Designing a minibinder for a pyridoxamine 5'-phosphate oxidase family protein

How can a small helical protein grip a surface where nonpolar patches lie among charged and polar groups? Covering the patches is generally favorable, but a polar group that loses its water needs a new partner. This is the problem at a mostly helical site on our target, a pyridoxamine 5'-phosphate oxidase family protein from Bacillota.

Target sequence: MERLEHMRRKDRETSREAAWEIFDQSAYSVLSMIYEGKPYATALSVARIGETLYFHCAREGEKLQALRQNPQVCLHAVSHMRNCAEKFTVYYASCTIKGCAKEVQTEEERHQALLAICAAFTPENMEKAQQEIQSAGSSTSVWKIQVDEISGKCHPEK

Starting binder, 65 residues: SLYNMLIAFLRKKGDLRSEETREAIRILERLQAEGAPISPSQEELANLSVESVLAKARAVRAAHQ

Folding the sequences together gives this model.
Amino acid sequence: MERLEHMRRKDRETSREAAWEIFDQSAYSVLSMIYEGKPYATALSVARIGETLYFHCAREGEKLQALRQNPQVCLHAVSHMRNCAEKFTVYYASCTIKGCAKEVQTEEERHQALLAICAAFTPENMEKAQQEIQSAGSSTSVWKIQVDEISGKCHPEK
Amino acid sequence: SLYNMLIAFLRKKGDLRSEETREAIRILERLQAEGAPISPSQEELANLSVESVLAKARAVRAAHQ
């Protein structure tokens, strides 16, 4: 009888360090949430400081409602993907992060997160971001993910 | 801190396949852990680029010795 371990592609599992590199190389992430007992997912710009992940969202909407209802989240990111028709395969690298989402409470952490997100994704806006952060009262809420697990998978080209 | 901002920039805007970019991130992380002082110029913040951040990492390392 064929074993389940032989059906799993263990040769595609990465180290923890490589999984973080895959996250870093991704252009965006997909955040999956539980909303009213059902899956809910959205694309986000997520930056990290160390092993803590940060994102922002509007203070209204289903994403905010979902996160306040259930803090358990799964984040998925892909650093690259290439279909190879010649070999009928897909070359890729992806990571999956599981953790708990919490709204950032202190202004100091909120400011650091917003600047890190801006530097990561829209660095041309750094001066404007600093001015808006100092103005306070933003319509933006800032959230962090405290990471419980990270795993990576890749099918590399030789 | 400025370290967090520069590292976040390099992770998303740098070429992480490049050894130079990866080395710059490691330098910044080591300097941060060592508490090396770092301050941006106004020009550096207005004009973040991969080249400017790499140069900043090297300059801070040289000054910290």
């Amino acid at each position: 009888m064929e074993r389940l371990e032989h059906m799993r592609r263990k040769d595609r599992e990465t180290s923890r360090e490589a999984a973080w590199e895959i996250f870093d190389q991704s252009a965006y992430s997909v955040l999956s949430m539980i909303y009213e007992g059902k899956p809910y997912a959205t694309a986000l710009s997520v930056a990290r400081i160390g092993e803590t992940l940060y994102f922002h969202c509007a203070r209204e909407g289903e994403k905010l409602q979902a996160l306040r209802q259930n803090p358990q989240v799964c984040l998925h990111a892909v650093s690259h993907m290439r279909n190879c028709a010649e070999k009928f395969t897909v070359y890729y690298a992806s990571c999956t992060i599981k953790g708990c989402a919490k709204e950032v409470q202190t202004e100091e952490e909120r400011h650091q997160a917003l600047l890190a997100i801006c530097a990561a994704f829209t660095p041309e806006n750094m001066e404007k971001a600093q001015q808006e952060i100092q103005s306070a009262g933003s319509s933006t809420s800032v959230w962090k993910i405290q990471v419980d697990e990270i795993s990576g998978k890749c099918h590399p080209e030789k | 801190s400025l370290y967090n901002m520069l590292i976040a920039f390099l992770r998303k805007k740098g070429d992480l396949r490049s050894e130079e970019t990866r080395e710059a991130i490691r330098i910044l992380e080591r300097l941060q852990a060592e508490g090396a002082p770092i301050s941006p110029s106004q020009e550096e913040l207005a004009n973040l680029s991969v080249e400017s951040v790499l140069a900043k990492a090297r300059a801070v390392r040289a000054a910290h010795q």

All structures and binding effects here are computed, and none has been tested experimentally. Each round makes one or more replacements in the baseline, the best binder so far.

Q: Round 1 makes Lys13Arg and Gln42Ser. Is the pair beneficial, detrimental, or neutral?

A: Beneficial, as predicted by the model. In the binder's first helix, Lys13 rests on target Phe121 and Pro123, whereas Arg13 rests on Ala120 and Pro123 and forms a salt bridge with Glu124. In the third helix, Gln42 only grazes target Glu127, while Ser42 hydrogen-bonds to it. Either partnership with an acid could explain the gain. Both replacements enter the baseline.

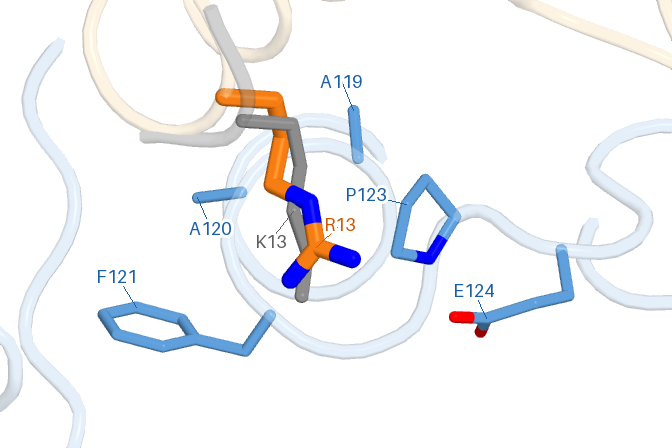
Lys13Arg near target Ala120, Phe121, Pro123 and Glu124, with the old side chain gray, the new one orange and target residues blue. Only one of the repeated predictions is pictured each time, with dashes for its possible hydrogen bonds; a bond that most other predictions lack is treated as absent in the text.

Q: In round 2, does Phe9Tyr compromise binding relative to the baseline?

A: Yes, it compromises predicted binding. Either ring at this first-helix position lies against target Ala119 and Pro123, but binder Met5 now leaves target Leu115 and Ala119, and the Arg13 salt bridge disappears. The added hydroxyl may be a poor match for this nonpolar patch.

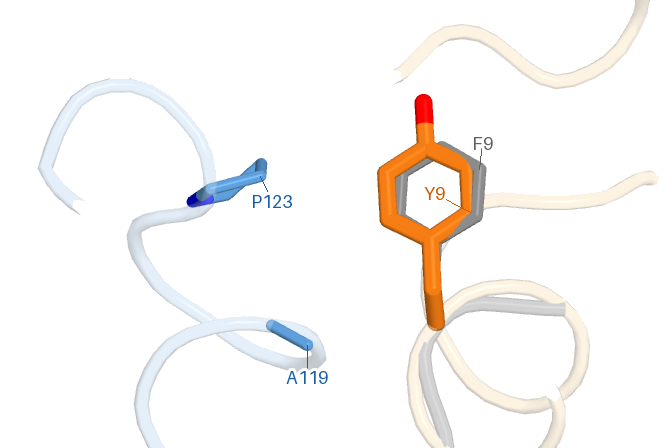
Phe9Tyr beside target Ala119 and Pro123.

Q: A quick check on round 3, Phe9Tyr with Ser41Asp: gain, loss, or wash?

A: A predicted loss. Tyr9 keeps phenylalanine's partners, and binder loop position 41 has no steady target contact with either side chain. The binder loses the Arg13 salt bridge, the Ser42 hydrogen bond and a backbone hydrogen bond from Leu45 to target Met126. Tyrosine is unfavorable alone, and aspartate does not rescue it.

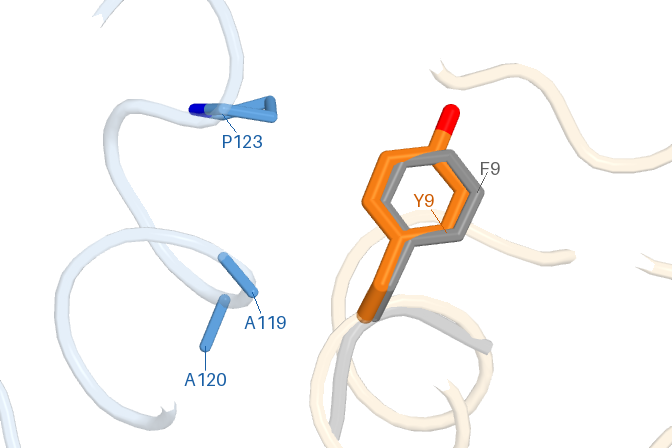
Phe9Tyr with target Ala119, Ala120 and Pro123.

Q: Tell me plainly, does Pro40Val in round 4 help or harm binding?

A: Neither, really, in the prediction. Neither residue in this binder loop holds a lasting contact with the target. Binder Arg13, Leu16 and Ser42 lose their respective links to target Glu124, Glu21 and Glu127, which suggests that those links can go at little cost. The baseline keeps proline.

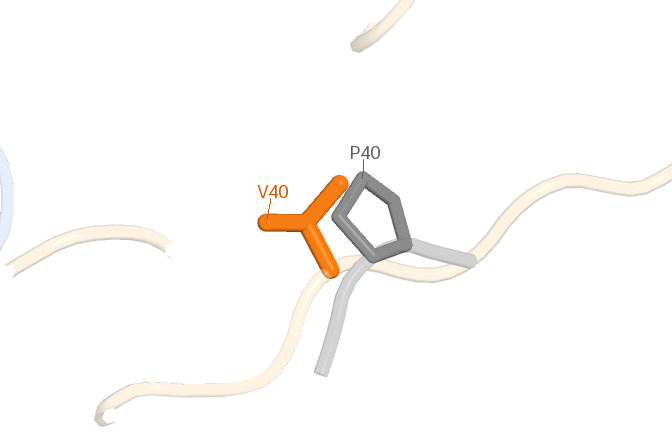
Pro40Val, with no target residue near enough to draw.

Q: True or false: Lys12Arg with Arg13Asp, in round 5, changes binding very little.

A: False; predicted binding deteriorates sharply. In the baseline, first-helix Lys12 hydrogen-bonds to the backbone of target Phe23, Asp24 and Ser26 and to the Ser26 side chain, while lying against Asp24, Ala120 and Phe121. The variant cannot be placed reliably, so its contacts are unknown. Binder Asp13 might repel target Glu124, but this round cannot separate the replacements.

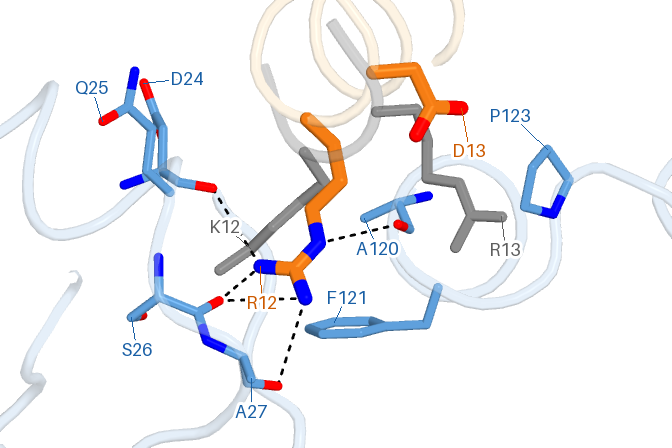
Lys12Arg and Arg13Asp with target Asp24, Ser26, Ala120, Phe121 and Pro123.

Q: Choose one label for Lys12Tyr in round 6: beneficial, detrimental, or neutral.

A: Strongly detrimental in the model. Tyrosine still touches target Ala120 and Phe121 and adds Ala47, but trades lysine's hydrogen bonds for bonds to the backbone of target Val46 and Arg48. Binder Leu45 also loses its backbone bond. A neutral ring probably cannot stand in for a flexible, positive side chain among backbone carbonyls.

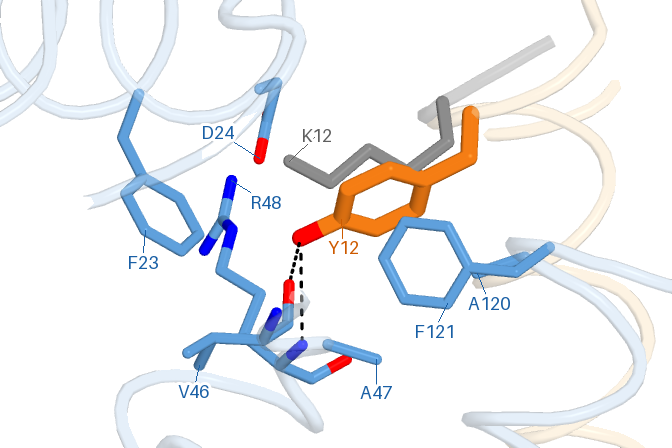
Lys12Tyr among target Phe23, Asp24, Val46, Ala47, Arg48 and Phe121.

Q: Do Leu16Phe and Leu45Ala together compromise binding in round 7?

A: Yes, binding is expected to weaken. In a binder loop, Leu16 touches target Glu21, Asp24 and Gln25, while Phe16 keeps only Gln25. In the third helix, Leu45 lies against target Met126 and Glu127, while Ala45 merely brushes Met126 and Gln130 and lacks the backbone bond. Reduced packing at either position could be responsible.

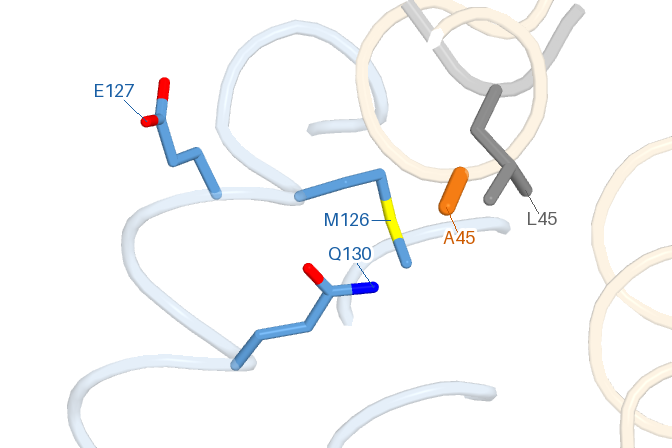
Leu45Ala near target Met126, Glu127 and Gln130.

Q: Round 8 combines Lys12Asp and Ala46His. Gain, loss, or wash?

A: A large predicted loss, with no dependable bound arrangement. Ala46, in the binder's third helix, only skims target Glu124 and Asn125 in the baseline. Aspartate at binder position 12 would bring negative charge toward target Asp24 and the nearby carbonyls, a plausible cause, though histidine may contribute.

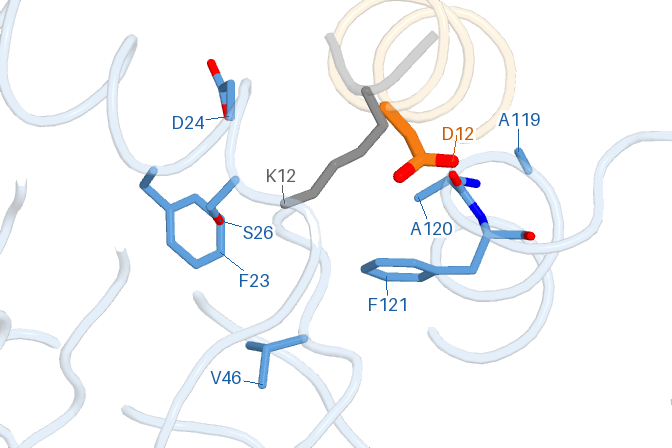
Lys12Asp laid onto the earlier design's pose, near target Phe23, Asp24, Ser26 and Phe121.

Q: Put plainly, does Ser1Tyr help or harm in round 9?

A: It harms predicted binding greatly. Ser1, at the binder's tip, hydrogen-bonds through its backbone to target Gln112, whereas Tyr1 simply leans on that residue. The three glutamate links lost in round 4 go too, but they cost little there. The bulky ring may disturb how the end of the helix settles.

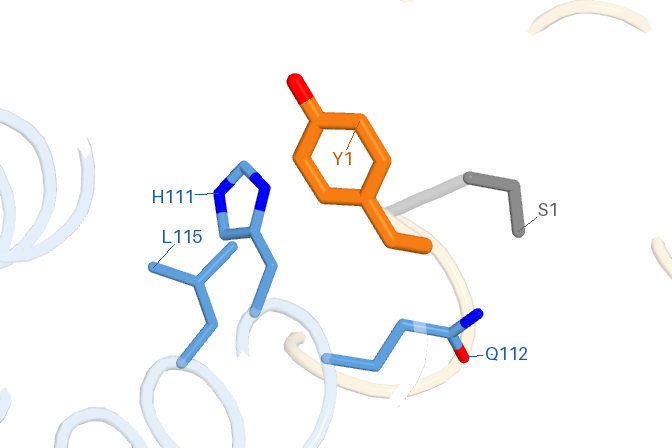
Ser1Tyr beside target His111, Gln112 and Leu115.

Q: True or false: Arg11Trp with Arg13Leu, in round 10, leaves binding close to the baseline.

A: False; modelled binding falls steeply, and no trustworthy placement emerges. In the baseline, first-helix Arg11 forms a salt bridge with target Asp24 and lies against target Arg48 despite their like charges. Removing both binder arginines probably sacrifices attraction to the target's acids, though their shares are unknown.

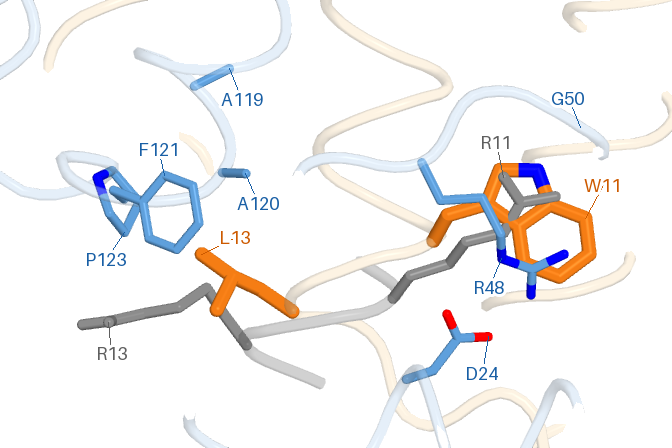
Arg11Trp and Arg13Leu with target Asp24, Arg48, Ala120 and Pro123.

Q: Which label fits Ser1Thr with Lys12Leu in round 11: beneficial, detrimental, or neutral?

A: Detrimental, by a wide predicted margin. The binder's position is too uncertain to read contacts from. Leucine's side chain cannot donate the hydrogen bonds that Lys12 makes around target Ser26, and threonine might disturb the bond to target Gln112. Neither effect is isolated.

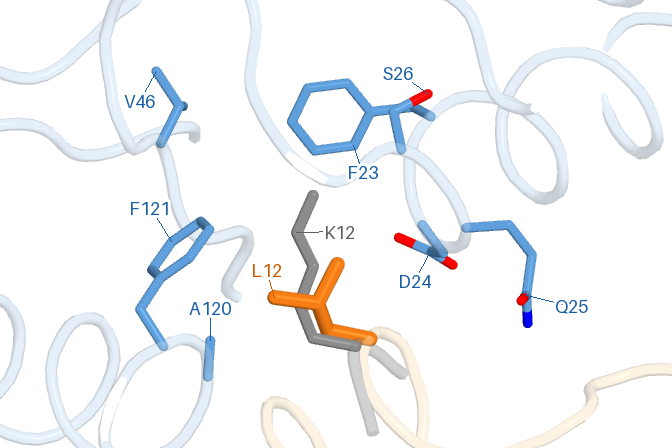
Lys12Leu with target Phe23, Asp24, Ser26, Ala120 and Phe121.

Q: In round 12, does Asn4Ile with Phe9Asn compromise binding?

A: Yes, severely, according to the prediction. First-helix Asn4 touches target Ile49 and hydrogen-bonds to Gln112; isoleucine touches both, plus Ala116, without that bond. Binder Asn9 swaps ring packing on target Ala119 and Pro123 for hydrogen bonds to their backbone. Binder Ser1 and Lys12 also lose hydrogen bonds. The original arrangement of polar and nonpolar groups seems the better fit.

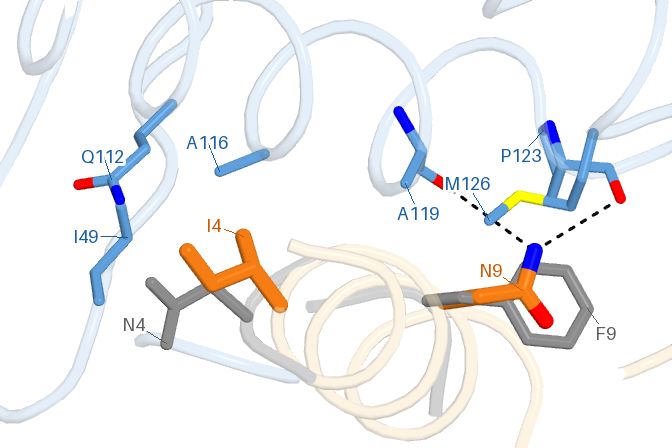
Asn4Ile and Phe9Asn with target Ile49, Gln112, Ala116, Ala119 and Pro123.

Q: A quick check on Arg13Leu with Ser42Lys in round 13: gain, loss, or wash?

A: A heavy computed loss. Leu13 stays against target Ala120 and Pro123 but cannot pair with Glu124. Lys42 forms a salt bridge with target Glu127, yet binder Leu45 loses its packing there and its backbone bond to target Met126. The new charge pair apparently fails to offset what is lost around it.

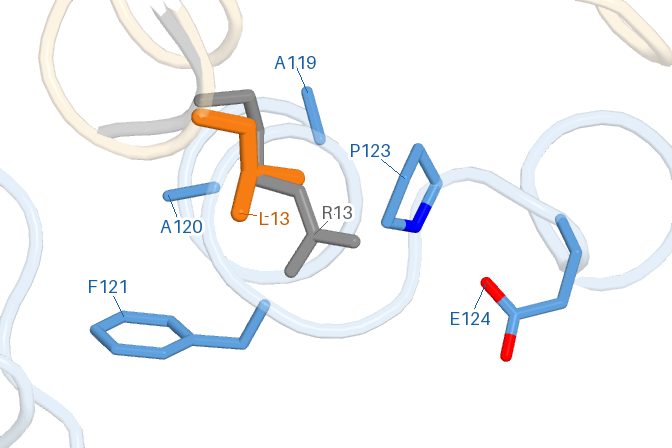
Arg13Leu near target Ala120, Pro123 and Glu124.

Q: Tell me plainly whether Asn4Thr helps or harms in round 14.

A: It does great harm in the model. Threonine keeps the contact with target Ile49 but not the hydrogen bond to Gln112, and among other shifts binder Lys12 loses its bond to the target Ser26 side chain. Together with round 12, this suggests that the reach of asparagine's amide matters.

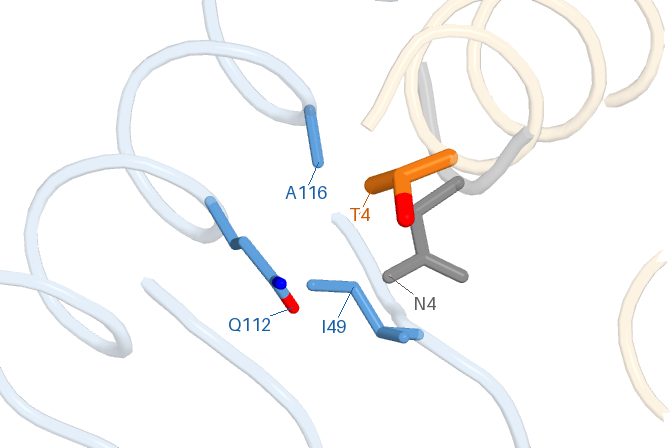
Asn4Thr with target Ile49, Gln112 and Ala116.

Q: True or false: Phe9Met, in round 15, changes binding very little.

A: True, as modelled. Methionine covers target Ala119 and Pro123 as phenylalanine does. Binder Arg13 exchanges its salt bridge for hydrogen bonds to the backbone of target Ala120 and Phe121, while binder Met5 and Leu16 lose some packing. Position 9 appears to need nonpolar bulk more than a ring. The baseline keeps phenylalanine.

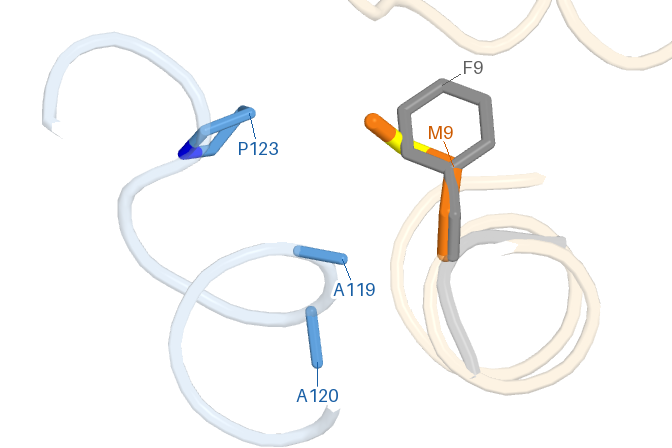
Phe9Met beside target Ala119, Ala120 and Pro123.

Q: Choose a label for Asp15Tyr with Arg22Asn in round 16: beneficial, detrimental, or neutral.

A: Detrimental to predicted binding. Binder loop position 15 only grazes target Gln25 before and after, and second-helix position 22 gives up a faint contact with target Glu21. These contacts explain little. The effect may be indirect, since binder Lys12 loses its packing on target Asp24 and its bond to the Ser26 side chain.

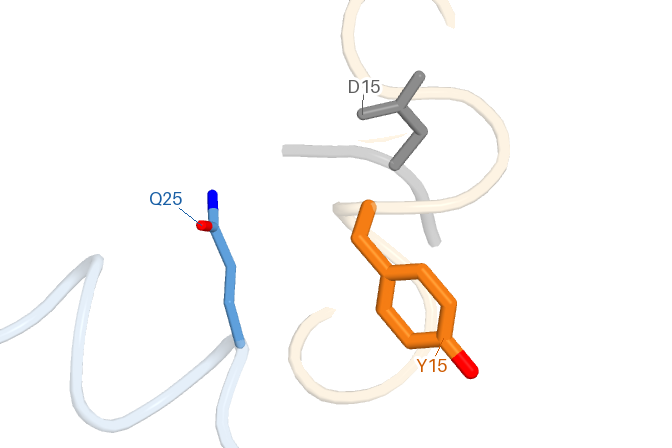
Asp15Tyr beside target Gln25.

Q: Does Ser39Glu compromise binding in round 17?

A: No, it is a predicted improvement. Neither serine nor glutamate in this binder loop makes lasting contact with the target, so the contacts do not explain the gain. Ser39Glu joins the baseline.

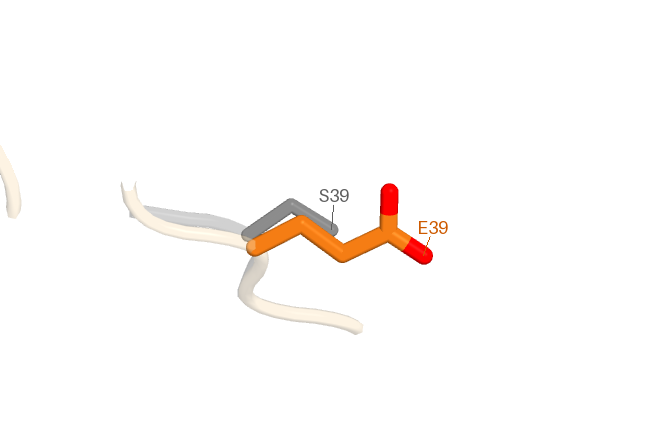
Ser39Glu, with no target residue close enough to show.

Q: Round 18 brings Ser1Ala and Met5Leu. Gain, loss, or wash?

A: A large loss in expected binding. Ala1 touches target Gln112 without the backbone hydrogen bond of Ser1. First-helix Met5 spans target Leu115, Ala119 and Met126, whereas the shorter, branched leucine reaches only Leu115. Either change could loosen this end of the helix.

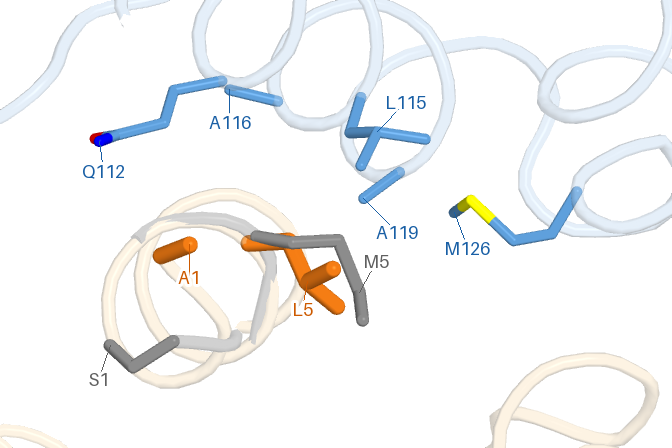
Met5Leu and Ser1Ala with target Gln112, Leu115, Ala119 and Met126.

Q: Plainly, does Lys12Arg with Leu16Ile help or harm in round 19?

A: Neither, really; predicted binding is about level, and the baseline stands. Arg12 retains lysine's packing partners and hydrogen-bonds to the backbone of target Ser26 and Val46. Ile16 keeps target Glu21 and Gln25 but loses Asp24. Another long, positive side chain thus seems acceptable at binder position 12, which makes Arg13Asp the likelier cause in round 5.

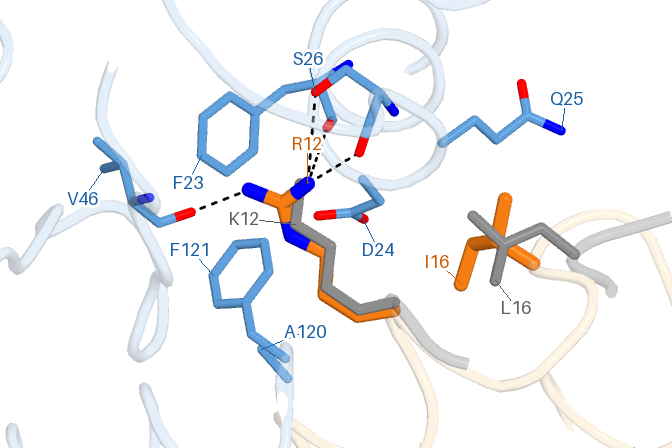
Lys12Arg and Leu16Ile with target Phe23, Asp24, Gln25, Ser26, Val46 and Phe121.

The best design carries Lys13Arg, Ser39Glu and Gln42Ser, and is predicted to bind far better than the start.

Final sequence: SLYNMLIAFLRKRGDLRSEETREAIRILERLQAEGAPIEPSSEELANLSVESVLAKARAVRAAHQ

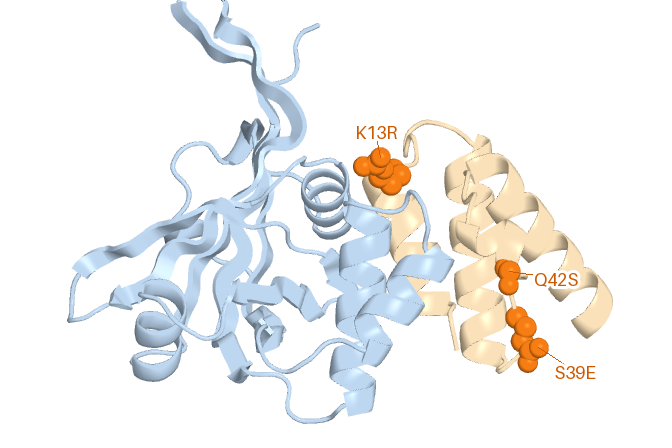
The final complex, with the target pale blue, the binder pale orange and side chains that differ from the start as orange spheres.

The predictions favor an interface carried mainly by the binder's first helix. Position 12 suits a long, positive hydrogen-bond donor directed at the target backbone around Ser26. Arginines at binder positions 11 and 13 face target Asp24 and Glu124, although the latter salt bridge itself appears dispensable. Nonpolar side chains cover target Leu115, Ala119, Pro123 and Met126, with methionine favored at binder position 5 and phenylalanine or methionine at 9. Binder Ser1 and Asn4 supply hydrogen bonds to target Gln112.

Beyond that helix, the models favor leucine or isoleucine at binder position 16, Leu45 against target Met126, Ser42 beside target Glu127 and, for unclear reasons, glutamate at 39. They disfavor tyrosine at 1, 9 or 12 and threonine at 4. On the weaker evidence of paired replacements, they also argue against removing positive charge from positions 11 to 13 or shortening the side chains at 5 and 45.